The starting design is a 79-residue minibinder, modelled with its N-terminal loop and its first and fourth helices against a mostly helical patch of the target, a DUF6922 domain-containing protein from the Microgenomates group. Every structure and outcome here is a computer prediction, and none has been checked at the bench.

Target sequence: MIPKRLQGVLWSKRVSKLDKKRDAAYIVHQVLAHGGWQDLGWLIRTYGLGRIKRVFLDNPFRGYRPEKLNFAARILLGLKGFDEGKYGQTQLGRSR

Starting design: MEEFEFPEEALKHMVDNYRDFVAEMSPEQREFLDELDPDESPEEVYELIKKEEEENPEAAEYRDVYMLAFQLKRFLKKQ

Here is the predicted structure of the unmutated complex.
């Protein structure tokens, strides 16, 4: 069901033990934050942009590097007004 | 077309969102986007972007947008 090639992106649990509905927040964020183009294509085909957006907004996640957050939130999902501080890696961004 | 395995409707929305995002960029950042050459390899373009980050640390936040711009230019050139 979930492609085994995603195991490198979905590293917290075996892909065979993941469920697309139950684990949607984990899967969405891991693929948005760490996936390549093919992985993003799979994500969109699996959930649809609308559901991805709802999951993203309803489940804040502090694992995004700035470039990934800009791409995922602004380009892929088209978000303009969301609390970026809930999604960026720590303040994480003030460290050098 | 293997580079863009997105559903067509998703790609259309991404292009629209990309345009809105670029409109918010500084003239300097937009000028760098224009310099990205669709005939270069993805690896060469990525290295160019990394070099830009050395001179302009803010460019790191746009790394994936710059790569998208490059891929879009390549896609449109093949049309």
């Amino acid at each position: 069901m979930i492609p085994k090639r995603l195991q490198g992106v979905l590293w917290s649990k075996r892909v065979s033990k993941l469920d697309k509905k139950r684990d949607a927040a984990y899967i969405v964020h891991q693929v948005l934050a760490h996936g390549g183009w093919q992985d993003l294509g799979w994500l969109i085909r699996t959930y649809g942009l609308g559901r991805i957006k709802r999951v993203f907004l309803d489940n804040p996640f502090r694992g995004y590097r700035p470039e990934k957050l800009n791409f995922a939130a602004r380009i892929l999902l088209g978000l303009k007004g969301f609390d970026e501080g809930k999604y960026g890696q720590t303040q994480l961004g003030r460290s050098r | 077309m293997e580079e863009f395995e997105f559903p067509e409707e998703a790609l259309k929305h991404m292009v629209d969102n990309y345009r809105d995002f670029v409109a918010e960029m500084s003239p300097e950042q937009r000028e760098f986007l224009d310099e990205l050459d669709p005939d270069e390899s993805p690896e060469e373009v990525y290295e160019l972007i990394k070099k830009e980050e050395e001179e302009n640390p803010e460019a790191a936040e746009y790394r994936d947008v710059y790569m998208l711009a490059f891929q879009l230019k390549r896609f449109l050139k093949k049309q």

The binder's loop lies along target W37, L40, G41, I44 and R45. Its first helix runs past target L49, I75 and L76, while its fourth meets the stretch from target P66 to F71.

The first mutant is P7L, replacing a loop proline that rests on target I44 and R45. It probably leaves the binder holding the target far less tightly. No reliable pose emerges, so the new contacts are unknown, but proline's compact ring may brace the loop in a way leucine cannot.

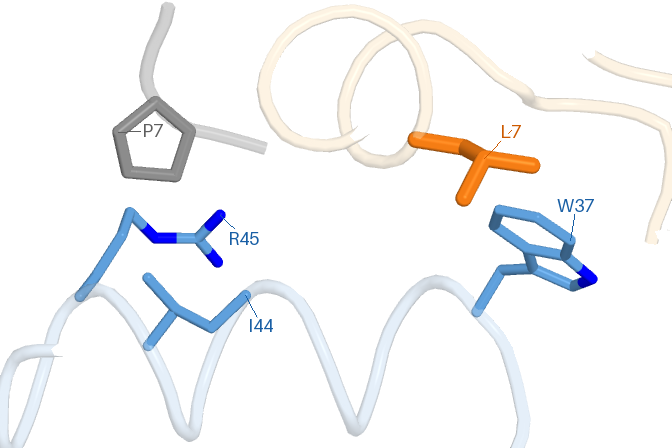
P7L beside target W37, I44 and R45, with the old side chain gray, the new one orange and target residues blue. These views use one predicted model apiece and draw its polar contacts as dashes; the text counts only contacts that most of the models share.

Next, F4K and P7M alter the same proline and the loop phenylalanine that leans on target W37. What follows is a severe drop in predicted binding, with no dependable placement. Losing an aromatic contact or loosening the loop could each be responsible.

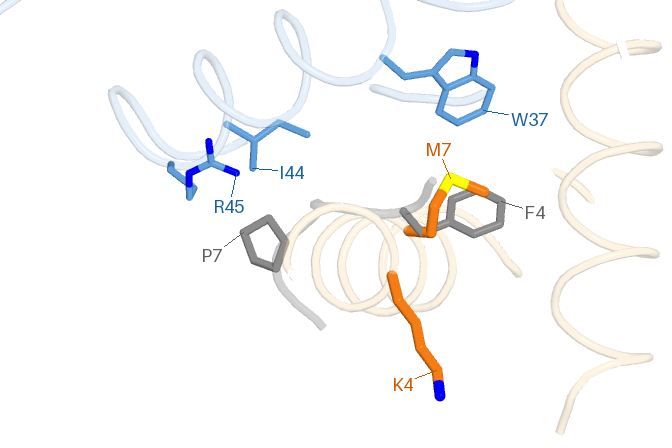
F4K and P7M with target W37, I44 and R45.

F6H comes paired with A10F. Binder F6 lies against target W37, L40, G41 and I44, and A10, in the first helix, meets target I44 and L49. Computed affinity worsens sharply, and the pose is uncertain. Histidine may be too polar for this greasy surface, or phenylalanine too big for alanine's place.

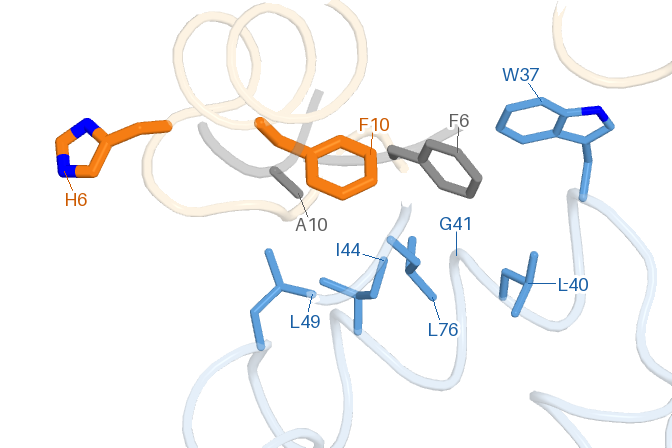
F6H and A10F near target W37, L40, I44 and L49.

E24Q and R63K change two salt-bridging residues: binder E24 pairs with target R74, and binder R63 with target E67, close to the like-charged target R65. Predicted binding suffers, and the model cannot settle on a pose. Lysine keeps its positive charge whereas glutamine is neutral, which makes E24Q a suspect, though this pair cannot show that.

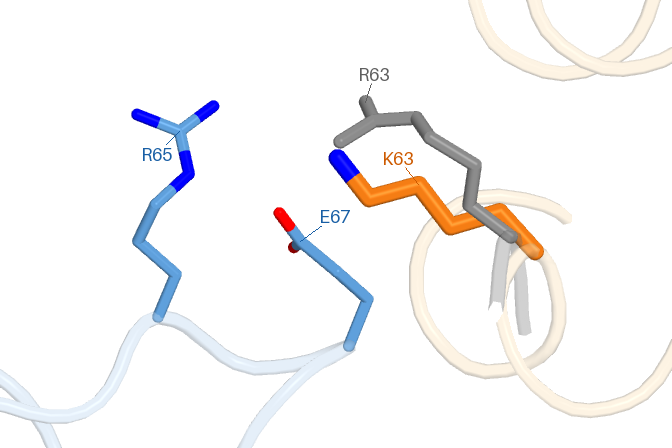
R63K with target R65 and E67.

A10F returns with F21L. Binder A10 sits against target I44 and L49, and F21, further along the first helix, covers target N70, R74 and I75. The binder is expected to lose affinity relative to the best design so far, still the starting one. With no trustworthy pose, crowding at position 10 and reduced coverage at 21 are both possible.

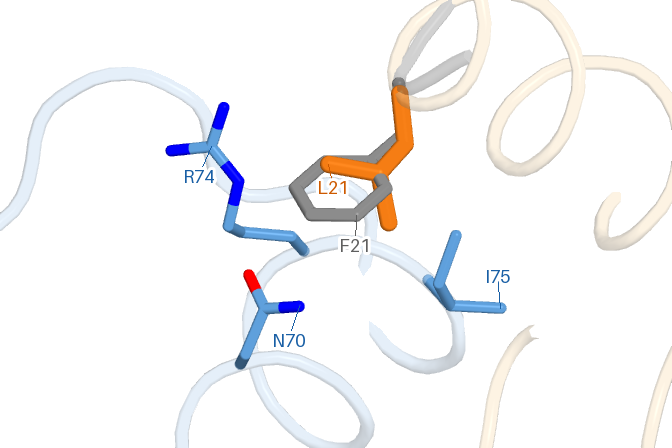
F21L with target N70, R74 and I75.

M14W enlarges a first-helix methionine that touches target L76, while F21S removes the ring from target N70, R74 and I75. The predicted result is a large decrease in binding, without a convincing pose. A rigid tryptophan may not fit where methionine bends, and serine offers little to a hydrophobic neighbour.

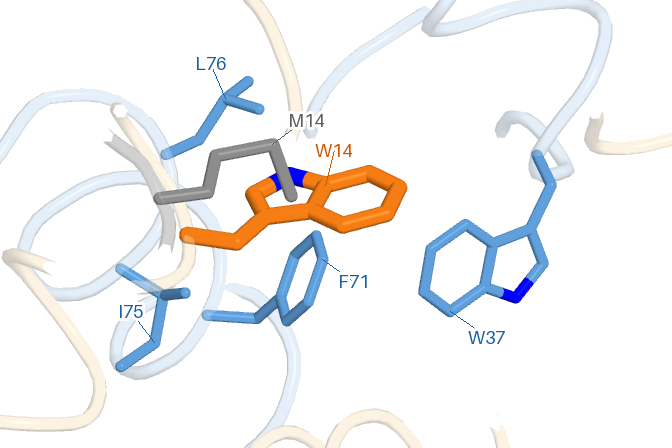
M14W near target W37, F71, I75 and L76.

Now E24Q is tried alone, removing the charge that pairs with target R74. The binder probably grips less tightly. Its pose is doubtful, but since glutamine is nearly glutamate's size, the lost charge is the likely cause.

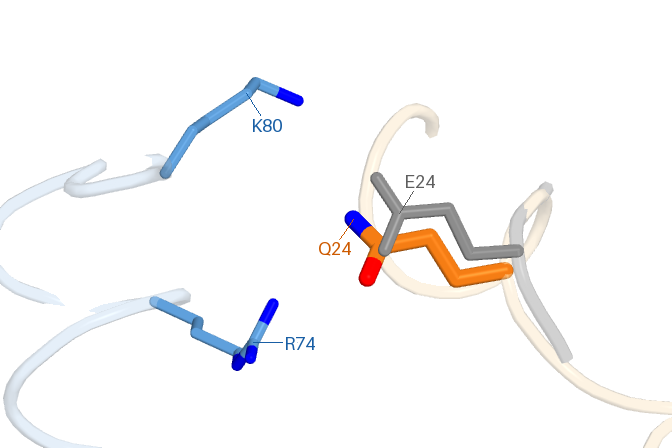
E24Q with target R74 and K80.

D64T changes a fourth-helix aspartate that touches target E67, K68 and F71 and forms a salt bridge with K68. Modelled binding is impaired. Threonine keeps only the F71 contact, suggesting that the charge pair helps secure this helix.

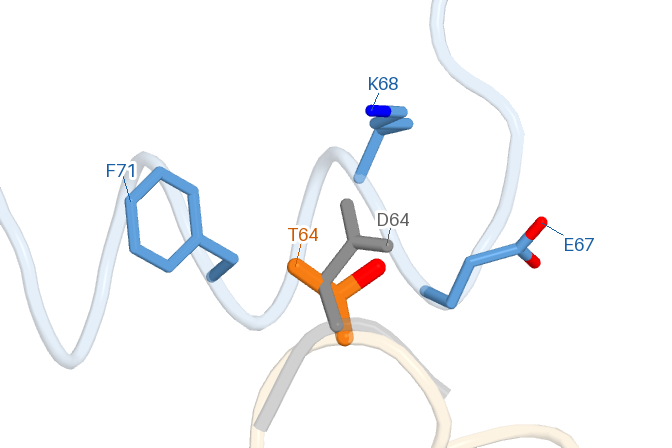
D64T with target E67, K68 and F71.

A10H puts a ring in place of the methyl group facing target I44 and L49. Predicted affinity worsens, and no clear pose is found. Both A10F mutants also lost ground, so the simplest reading is that this spot has little spare room.

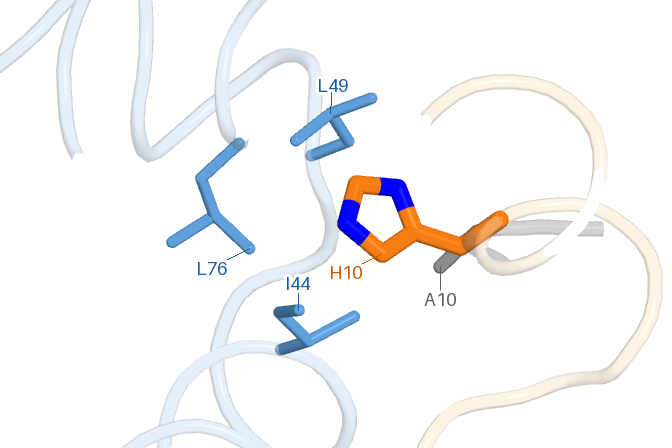
A10H with target I44, L49 and L76.

F21Q and D64A replace the ring over target N70, R74 and I75 and the aspartate paired with target K68. Computed binding suffers badly, and the placement is unreliable. The changes probably weaken both helices' hold, though their shares cannot be separated.

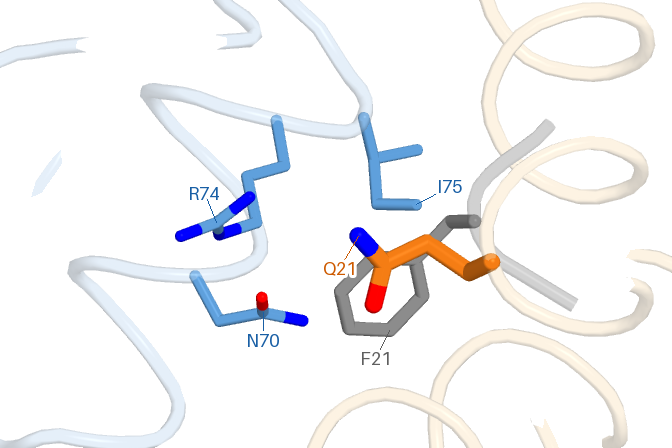
F21Q with target N70, R74 and I75.

D64S puts a small polar residue at the position touching target E67, K68 and F71. The prediction is a loss of affinity against the best design so far. Serine touches only E67, and binder E61 loses its backbone hydrogen bond to target N70. Every replacement for D64 has removed its charge and done worse, which points to the salt bridge.

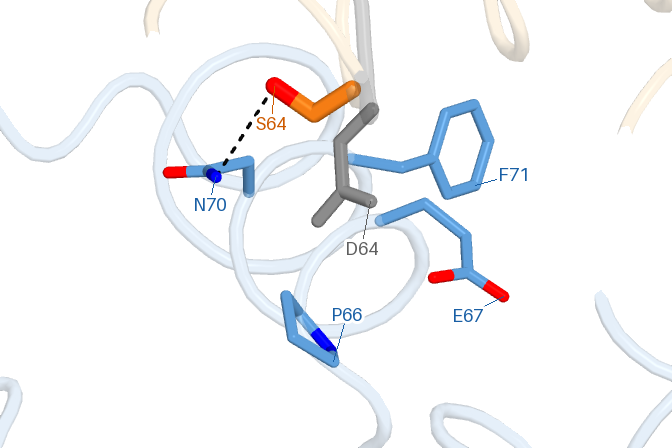
D64S with target P66, E67, N70 and F71.

L68F enlarges a fourth-helix leucine nestled among target W37, F71 and I75. Predicted binding increases greatly, and this becomes the best design so far, the base for what follows. Phenylalanine touches the same residues, but its broad ring probably fills the space better and suits its aromatic neighbours. Elsewhere, binder E5 gains contact with target Q38 and binder Q71 with target W37, while binder F6 slips off G41 and I44, and F21 off N70.

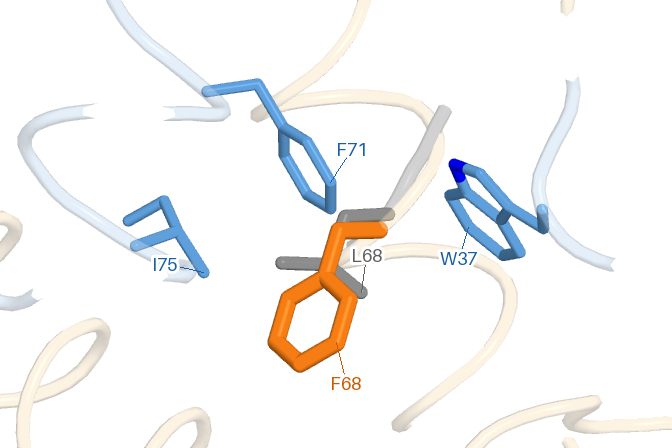
L68F with target W37, F71 and I75.

E61Y changes a fourth-helix residue that touches target P66 and hydrogen-bonds through its backbone to target N70. It probably leaves the binder holding about as tightly, and is not kept. Tyrosine retains both contacts and adds packing and another hydrogen bond with N70, with small shifts at binder F21 and D64. The contacts do not explain why these additions bring no gain.

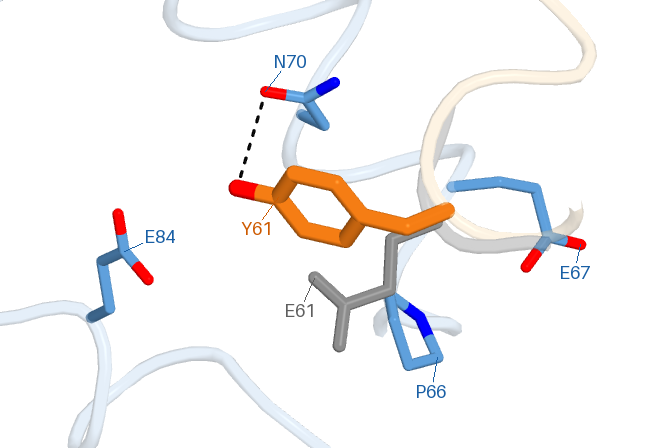
E61Y with target P66, E67, N70 and E84.

M14L and N17R both alter the first helix. Binder M14 now touches target F71, I75 and L76, while N17 lies against target I75 and G78 and hydrogen-bonds to the I75 backbone. The predicted effect is weaker binding. Leucine trades F71 for L49, and arginine adds L77 and bonds to the L76 backbone instead. Binder E5 and F6 gain contacts, but A10 leaves target I44, E61 leaves P66, and D20 loses its salt bridge to K80. The helix may be seated less well.

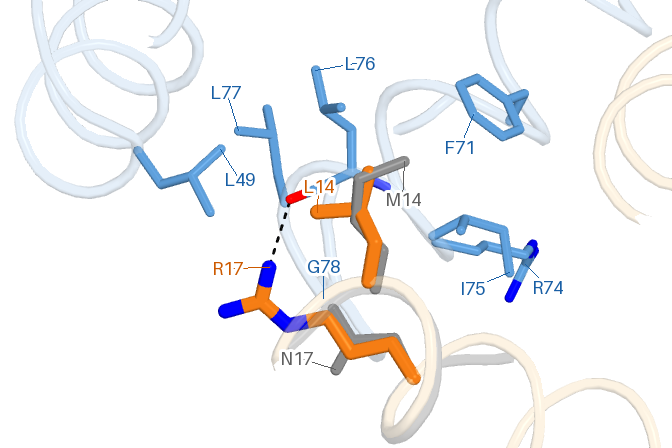
M14L and N17R near target L49, F71, I75, L76, L77 and G78.

E24D shortens a glutamate that by now only grazes target R74, and F68V shrinks the residue among target W37, F71 and I75. Modelled affinity falls steeply. Aspartate makes a salt bridge to R74, but valine no longer reaches I75, and the loop shifts, with binder F4 leaving target W37. Given the gain from L68F, an underfilled pocket is the likelier cause, though the changes come together.

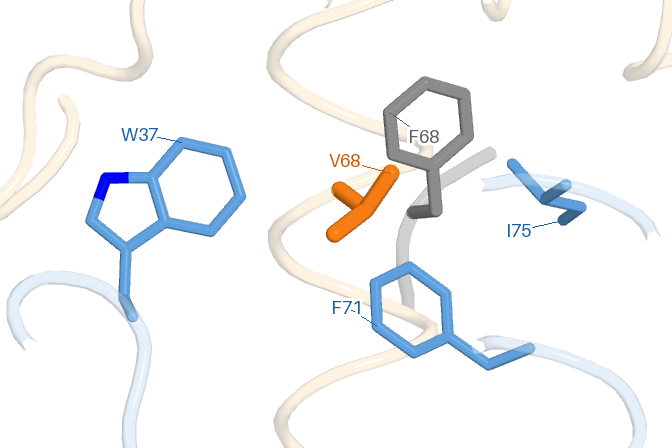
F68V with target W37, F71 and I75.

E5R is combined with F21V. Binder E5, in the loop, touches target W37 and Q38 and makes a backbone hydrogen bond to target R45, while F21 rests on target R74 and I75. Predicted binding improves, and both changes carry forward in the new best design so far. Arginine keeps Q38 and the backbone bond but drops W37, and valine keeps both of phenylalanine's partners. The contacts offer no clear reason, and neither change can take sole credit. Evidently position 21 need not be aromatic in this design.

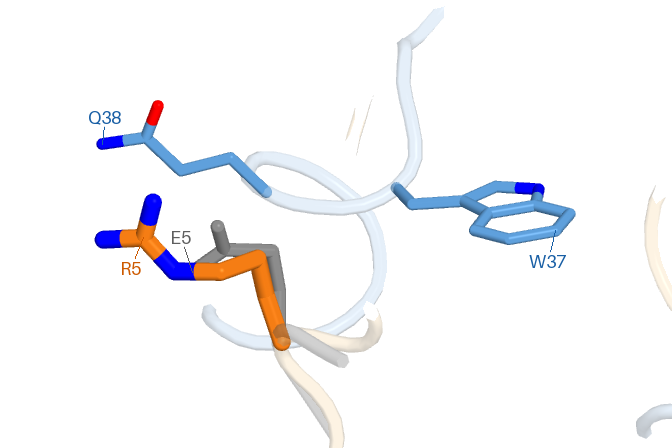
E5R with target W37 and Q38.

N17R is now tried by itself, replacing the asparagine that touches target I75 and G78 and bonds to the I75 backbone. Affinity is expected to match the best design so far, so the change is left out. Arginine keeps the packing but loses the hydrogen bond, while binder F6 regains target G41 and I44. This hints that M14L drove the earlier loss, although the surrounding design differs.

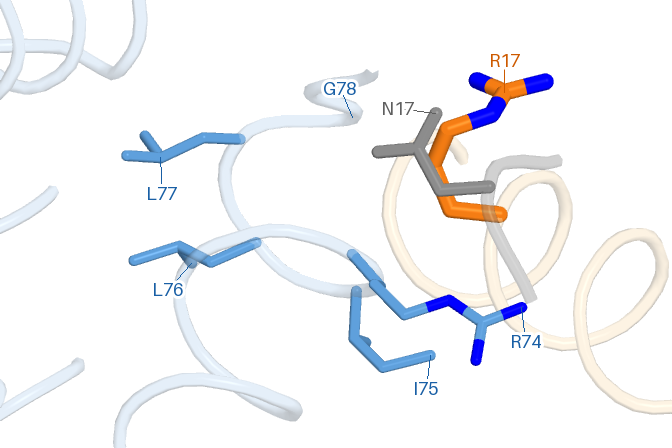
N17R with target R74, I75, L76, L77 and G78.

D20N neutralizes the first-helix aspartate paired with target K80. The model shows essentially no change in binding, and D20 stays. Asparagine makes no lasting target contact, so this salt bridge seems to add little, perhaps because water competes for it.

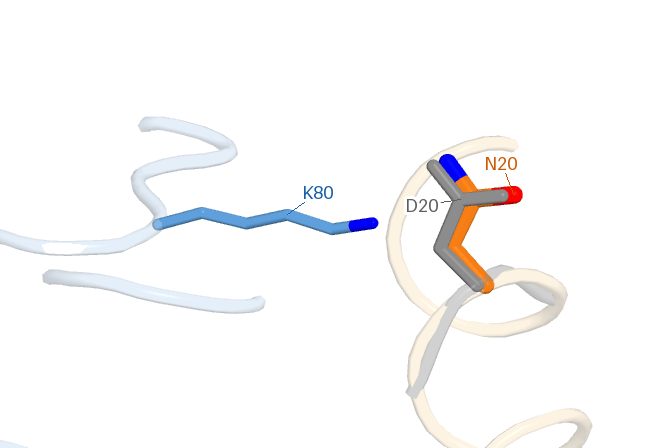
D20N with target K80.

The best design overall carries E5R, F21V and L68F. It has a confidently modelled interface and is predicted to bind far better than the start.

Final design: MEEFRFPEEALKHMVDNYRDVVAEMSPEQREFLDELDPDESPEEVYELIKKEEEENPEAAEYRDVYMFAFQLKRFLKKQ

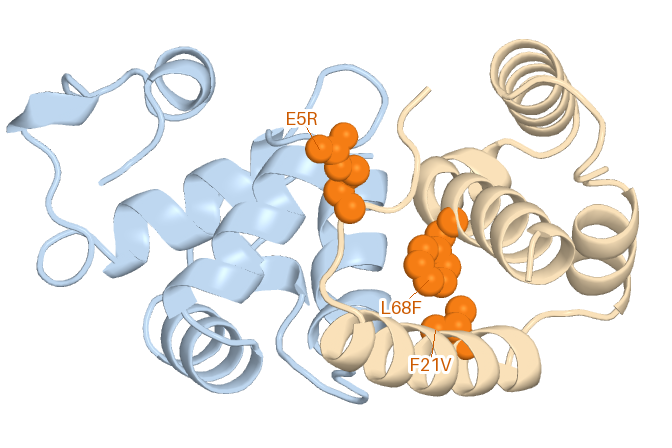
The final complex, with the target pale blue, the binder pale orange and the side chains that differ from the start as orange spheres.

For this target, the predictions favor a well-filled hydrophobic centre. Binder position 68 does best with phenylalanine against target W37, F71 and I75, supported by M14 and Y18 near target I75 and L76. They favor proline at 7 and a small residue at 10, both against target I44. F4 and F6 on target W37 look worth keeping, as does M14, though these were only changed in pairs. Valine at 21 and arginine at 5 are favored together.

Around that centre, the predictions favor aspartate at 64 for target K68. A negative charge at 24 helps the starting design, although its contact with target R74 later fades. Positions 17, 20 and 61 each tolerate the replacement tried alone there. The things to avoid are bulk at 10, replacing the loop proline, neutralizing 64 and, probably, shrinking 68.